Reshaping a minibinder against an MJ1316 domain protein

The target is an MJ1316 RNA cyclic group end recognition domain-containing protein from Euryarchaeota. Its binding site spans helix, strand and loop, with arginines spread around a patch of tyrosines and prolines.

Target sequence: MRKSRALILRMYHDPGYRFADVGICYINRGAPGDLSCIGGDRILRLDRYYIEIASEKGTTPIPYHRVIRICYRGEVVWERGNPGKSGSCSP

The starting binder has 64 residues: GSPEDEDARMDAFARAYDRFEDRFLEENPEAAAGEASAATEEKFMRDPRRFVRRFEREWRRANQ

Here is the predicted structure of the unmutated complex.
Amino acid sequence: MRKSRALILRMYHDPGYRFADVGICYINRGAPGDLSCIGGDRILRLDRYYIEIASEKGTTPIPYHRVIRICYRGEVVWERGNPGKSGSCSP
Amino acid sequence: GSPEDEDARMDAFARAYDRFEDRFLEENPEAAAGEASAATEEKFMRDPRRFVRRFEREWRRANQ
């Protein structure tokens, strides 16, 4: 939770990262497998408690605690609580 | 506040959000099946600032 927010903020502010190459995967009820992944080019704002992302009909808030995986250029750089299992940067 | 206070605040937010979402799904079972009306779910998700203001008010009150 705090680690996901801290990492996303670091990737946003650090010029060594291209934010458009960031990916996040988050719990999304109703999606296949209850999981969705989006690229940093769809992230509009980093608010205190949530990320605002572009959606088909406006914006959608994603609370930081729902983020389970963070990727950069197709590689997982952070994953919530699952060291024995590799994740994917697609749903 | 301190880093520990901010972590506690973020943990409390997560719990409050999840409790609110659980009650929302109980009251709107079609949302749990992915069939919630766009207006209902959009209204809730389009105005997270109201939820945040309520949460922050209650957090301050509990931690005076």

Every structure here is predicted, and every binding outcome is inferred from those models without any measurement.

At the start, binder residues R9, M10 and F13 on helix 1 and V52, F55 and E56 on helix 3 surround target Y49, while acidic side chains pair with target arginines. Each candidate is built from the parent, meaning the best design so far.

E6→F/R9→L/E21→D on the binder sends predicted binding sharply down from the parent. The first two changes remove a salt bridge to target R48 and a hydrogen bond to target Y49, and the third shortens an acid that reaches target R29 and R66. The variant has no reliable pose, so its new contacts are unknown.

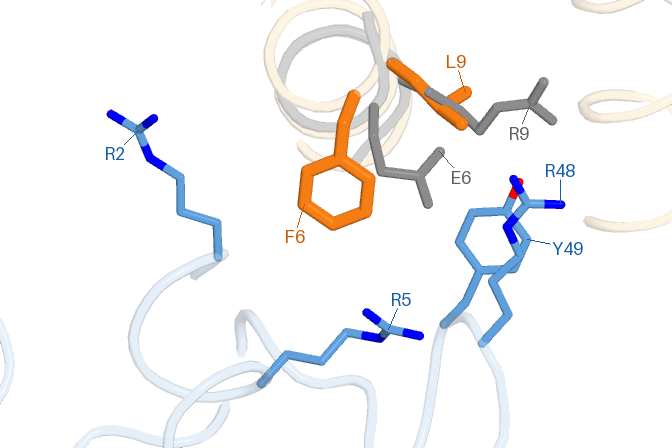
R9→L/E6→F on the parent's pose, with old side chains gray, new ones orange, and target R2, R5, R48 and Y49 blue. Throughout, dashed lines are the polar contacts of just the one model drawn; the text follows the consensus of the predictions, so the two can differ.

In modelled binding, the D7→R/G34→N/E56→K candidate is badly impaired. Binder D7 and E56 pair with target R2 and R48, while G34 only grazes the target. Reversing both charges probably turns attraction into repulsion, though no clear complex emerges to confirm it.

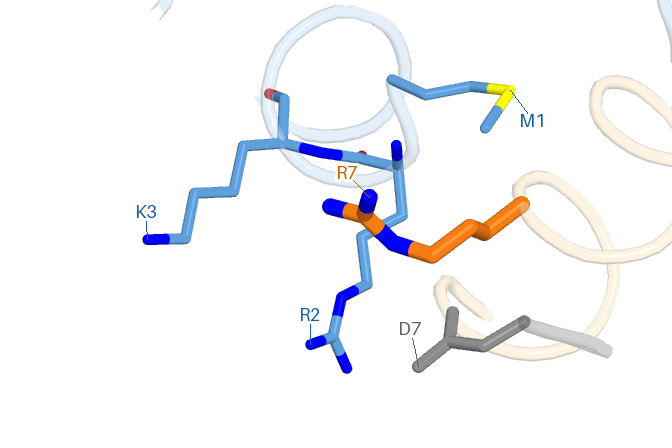
D7→R on the parent's pose, near target M1, R2 and K3.

Modelled with the target, D18→E/E21→D/L25→M appears to be a stronger binder. The longer E18 keeps the hydrogen bond to target H65 and the salt bridge to R66, and now also packs against H65 and pairs with target R29. Binder D21 still bridges both arginines, and M25 rests against R29, which leucine hardly reached. Better reach may explain the shared gain, and this candidate becomes the parent.

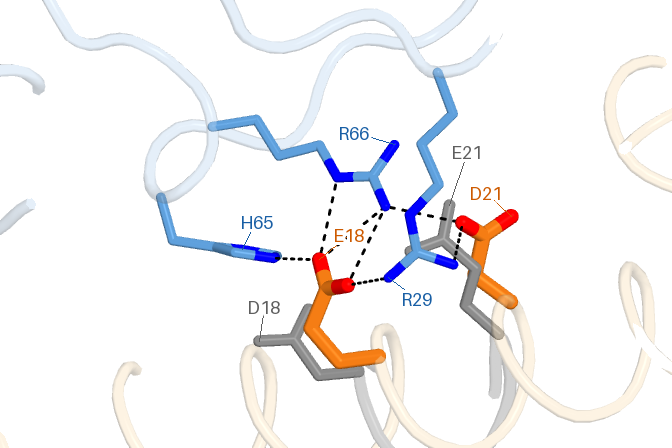
D18→E/E21→D beside target R29, H65 and R66.

Introducing R9→Q/M10→E/A14→N is expected to lower binding greatly. Binder Q9 hydrogen-bonds to target R48 and Y49, and N14 to target H65, but E10 gives up methionine's packing on target M1 and Y49. Binder E6 and D7 also lose their salt bridges. The new hydrogen bonds apparently cannot cover these losses.

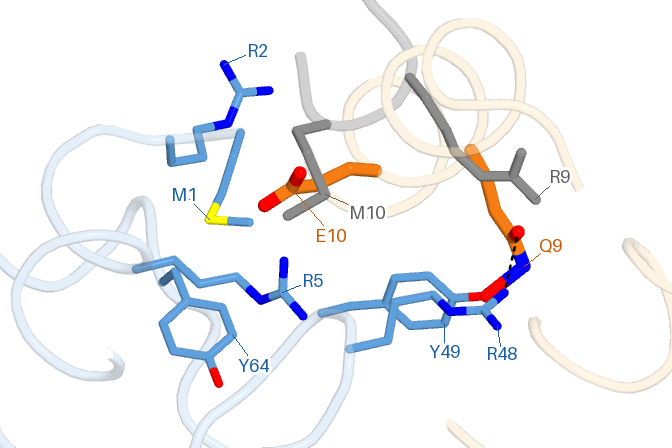
M10→E/R9→Q with target M1, R2, R48 and Y49.

The computed verdict on E6→Q/M10→F/D21→Y is much reduced binding, with no dependable pose. The charges that pair with target R48, R29 and R66 from positions 6 and 21 disappear, and a rigid ring replaces the flexible methionine against target Y49. Any of these could contribute.

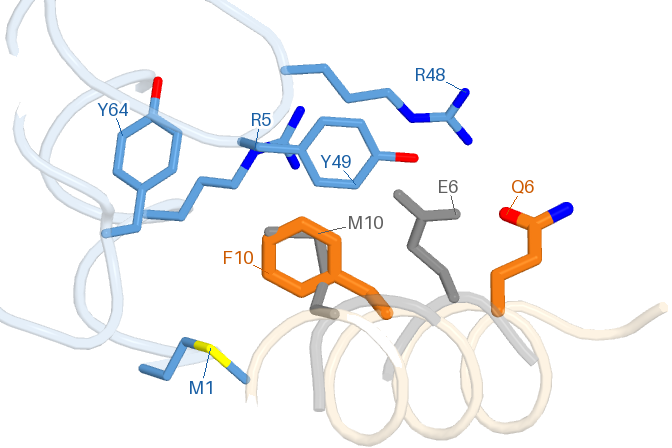
M10→F/E6→Q on the parent's pose, near target M1, R48 and Y49.

Relative to the parent, E6→D/A14→T/M25→F greatly weakens the predicted association. The acid facing target R48 shortens, a branched side chain replaces alanine beside target H65, and a ring replaces methionine against target R29. The binder's placement is too uncertain to show which matters.

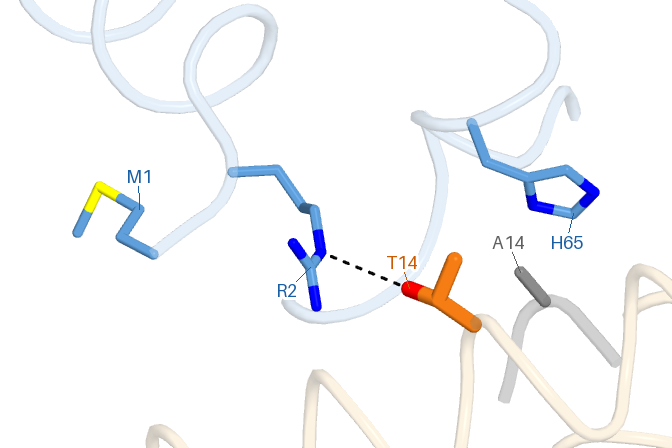
A14→T with target M1, R2 and H65.

With F13→G/A14→L/E18→V on the binder, predicted binding falls steeply and no convincing pose remains. Glycine removes the ring resting on target Y49 and may loosen the helix. Leucine adds bulk near target H65, and valine cannot make E18's salt bridges.

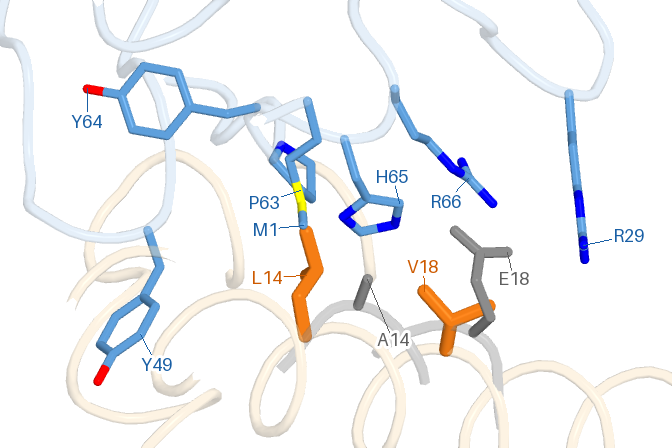
E18→V/A14→L on the parent's pose, near target R29, H65 and R66.

As a binder, F13→V/E18→Q/D22→P is predicted to be severely impaired. Valine offers target Y49 less surface, and the other changes remove charges paired with target R29 and R66. Proline may also distort helix 1 here, but the model is too uncertain to tell.

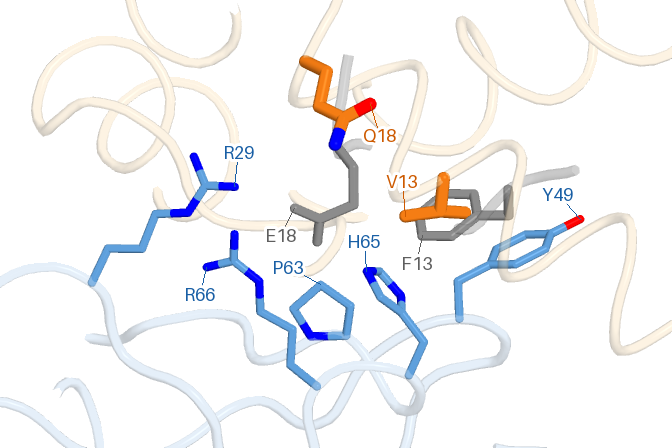
E18→Q/F13→V on the parent's pose, near target R29, Y49, H65 and R66.

The E18→K/D22→W/V52→S candidate looks far weaker when modelled, and finds no definite position. Lysine brings positive charge toward target R29 and R66, tryptophan removes another acid there, and serine replaces a nonpolar contact with target Y49 and Y50. Both charge pairing and packing probably suffer.

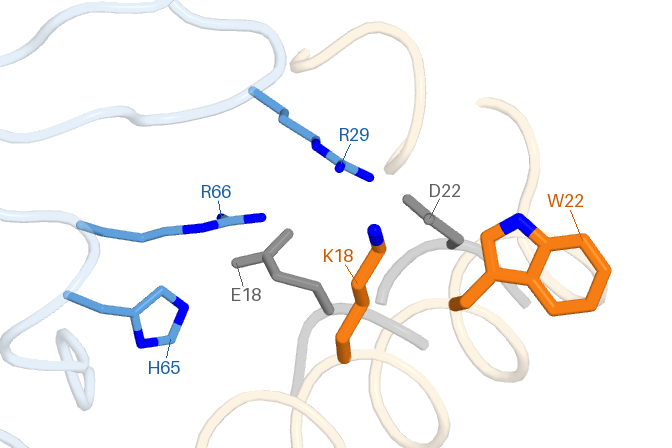
E18→K/D22→W on the parent's pose, near target R29, H65 and R66.

Introducing M25→Q/M45→Y/V52→D cuts predicted binding heavily. In the parent, these positions lie against target R29, T60 and P61, and Y49 and Y50, respectively. The new contacts are unresolved, but burying aspartate against the tyrosines would plausibly be costly.

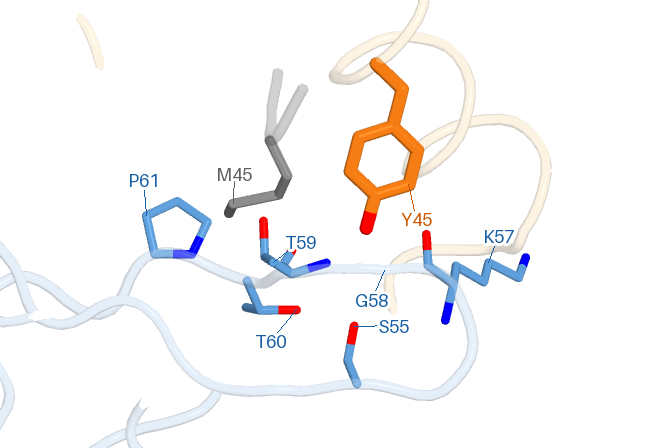
M45→Y on the parent's pose, near target K57, T60 and P61.

For E18→R/D21→L/A38→S, the prediction is far poorer binding, without a trustworthy pose. Binder A38 only brushes target K57, whereas E18 and D21 both pair with target R29 and R66. Losing those acids and adding a positive charge seems the likelier cause.

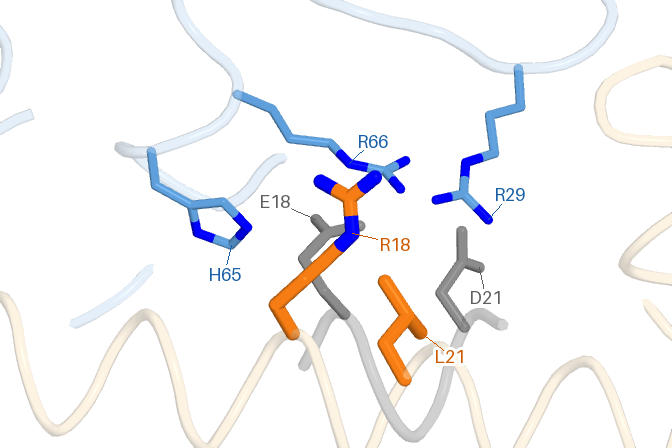
E18→R/D21→L on the parent's pose, near target R29, H65 and R66.

Compared with the parent, E6→I/Y17→F/R49→H makes the modelled association much weaker. It removes the acid facing target R48 and the hydroxyl from the ring against target P63 and H65. Binder R49 scarcely meets target Y50. With no settled pose, the contacts leave the drop unexplained.

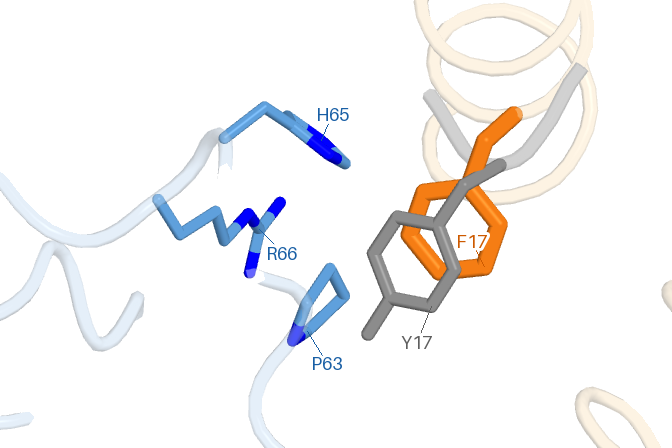
Y17→F on the parent's pose, near target P63, H65 and R66.

R9→W/M10→A/F13→Y takes predicted binding far below the parent's. All three original side chains press against target Y49. Enlarging two and shrinking the other may spoil that fit, although the new arrangement cannot be read reliably.

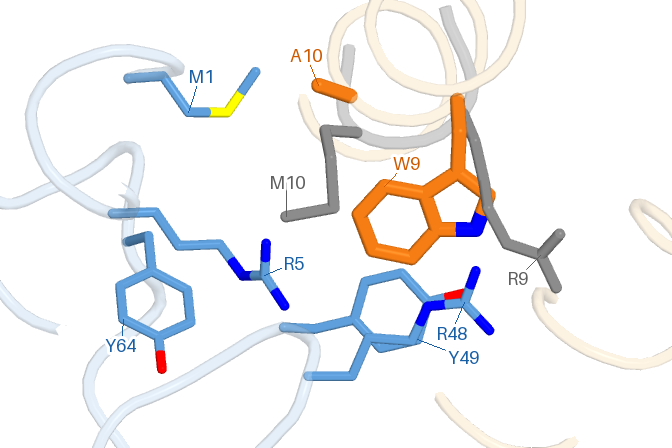
R9→W/M10→A on the parent's pose, near target M1, R48 and Y49.

Computed binding for D11→Y/G34→A/V52→P is strongly impaired, and the pose is doubtful. Tyrosine cannot keep D11's salt bridge to target R2, and proline may disturb helix 3 where valine meets target Y49 and Y50. Binder G34 has little contact to lose.

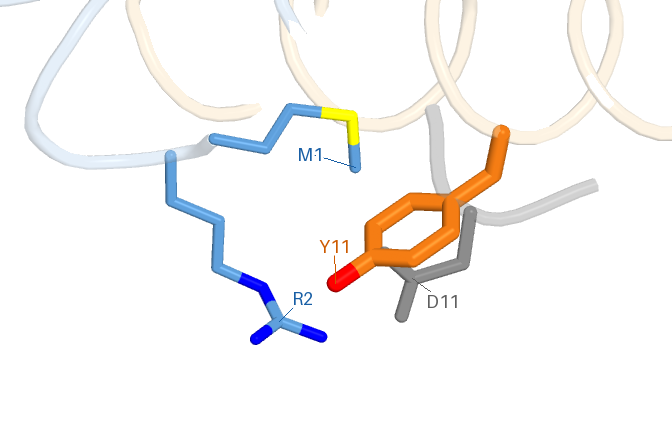
D11→Y on the parent's pose, near target M1 and R2.

In the model, D7→Q/F13→W/A14→R seems a much weaker binder, with no clear docking position. Glutamine removes the charge paired with target R2, while the larger residues at 13 and 14 may crowd target Y49 and H65.

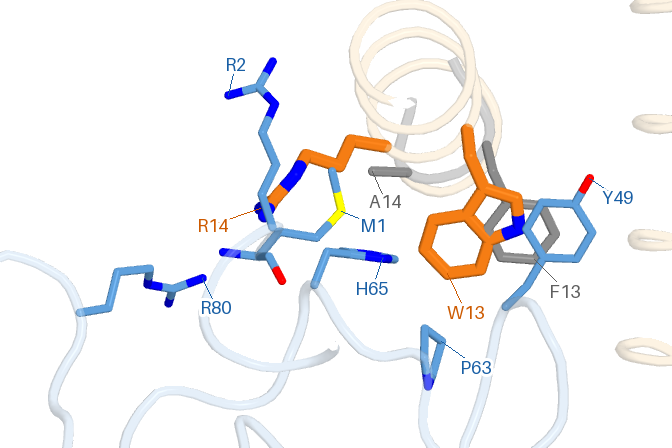
A14→R/F13→W on the parent's pose, near target M1, Y49 and H65.

Introducing E6→K/A38→R/F55→Y is predicted to lower binding drastically. Positive charges arrive near target R48 and K57, and the ring against target Y49 gains a hydroxyl. Repulsion is plausible, but there is no firm pose to check it against.

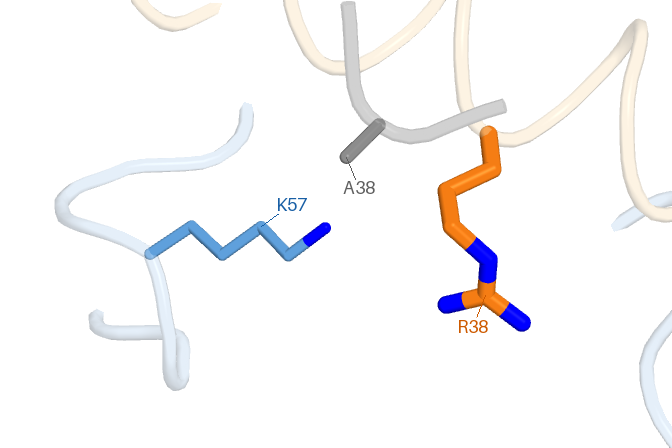
A38→R on the parent's pose, near target K57.

The verdict on M10→Q/A14→P/P48→L is greatly improved predicted binding. Binder Q10 keeps contact with target Y49, packs against target R5 and hydrogen-bonds to the backbone of target R48, which suits an amide side chain. P14 stays against target H65, and binder L48 against target Y50 and P61, where leucine may fill the space better.

Elsewhere, binder A36 and E41 engage target K57. Positions 10 and 14 leave target M1, and the binder loses E6's salt bridge and R9's packing. This suggests a small shift across the site, and no single change can take the credit. The candidate becomes the parent.

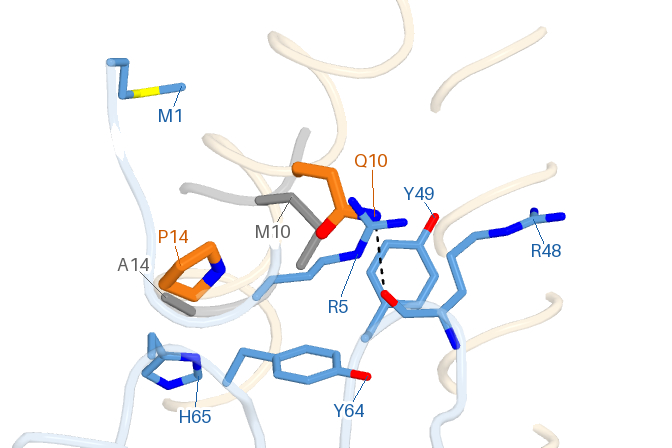
M10→Q/A14→P with target R5, R48, Y49 and H65.

Relative to this parent, Q10→E/M45→G/F55→M greatly weakens the predicted association, so it is set aside. Binder E10 gains a salt bridge to target R5 but cannot donate the hydrogen bond to the target backbone. G45 nearly loses touch with target P61. M55 still meets target Y49, though binder R9 no longer hydrogen-bonds to it. These losses seem to outweigh the gains, which include E6's restored salt bridge.

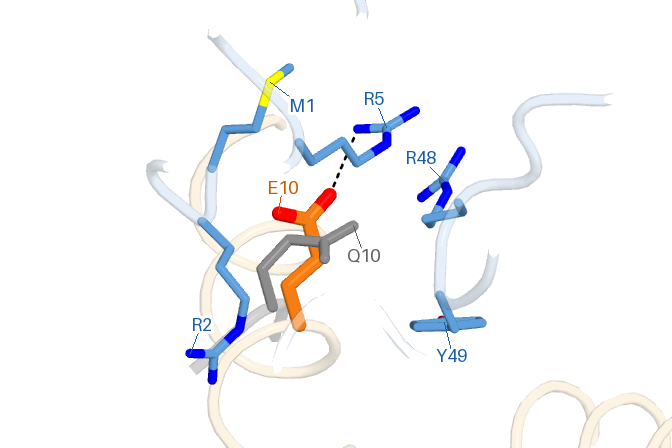
Q10→E with target R5, R48 and Y49.

The best design overall carries M10→Q/A14→P/D18→E/E21→D/L25→M/P48→L and is predicted to bind far better than the start.

Final sequence: GSPEDEDARQDAFPRAYERFDDRFMEENPEAAAGEASAATEEKFMRDLRRFVRRFEREWRRANQ

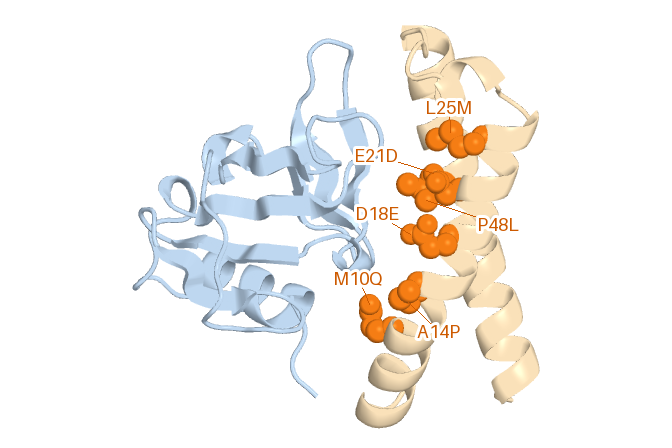
The final complex, with the target pale blue, the binder pale orange and side chains that differ from the start as orange spheres.

The predictions favor a binder that encloses target Y49, using nonpolar F13, V52 and F55 for packing and R9 and E56 for hydrogen bonds, with E56 also pairing with target R48. At binder position 10 they favor glutamine, which can donate a hydrogen bond to the target backbone. Target P61 is best covered by substantial nonpolar side chains, here binder F44, M45 and L48, the last also meeting target Y50.

Around target H65 and R66, the favored binder has a compact residue at 14, tyrosine at 17, and acids at 18 and 21. Salt bridges are not all equally needed, since the best design manages without the one from binder E6.

The predictions argue against positive charges in place of the acids facing target arginines, smaller side chains at binder positions 13 and 45, and polar residues or proline at 52. Because every change comes bundled with others, these preferences are firmer for the combinations than for any one position.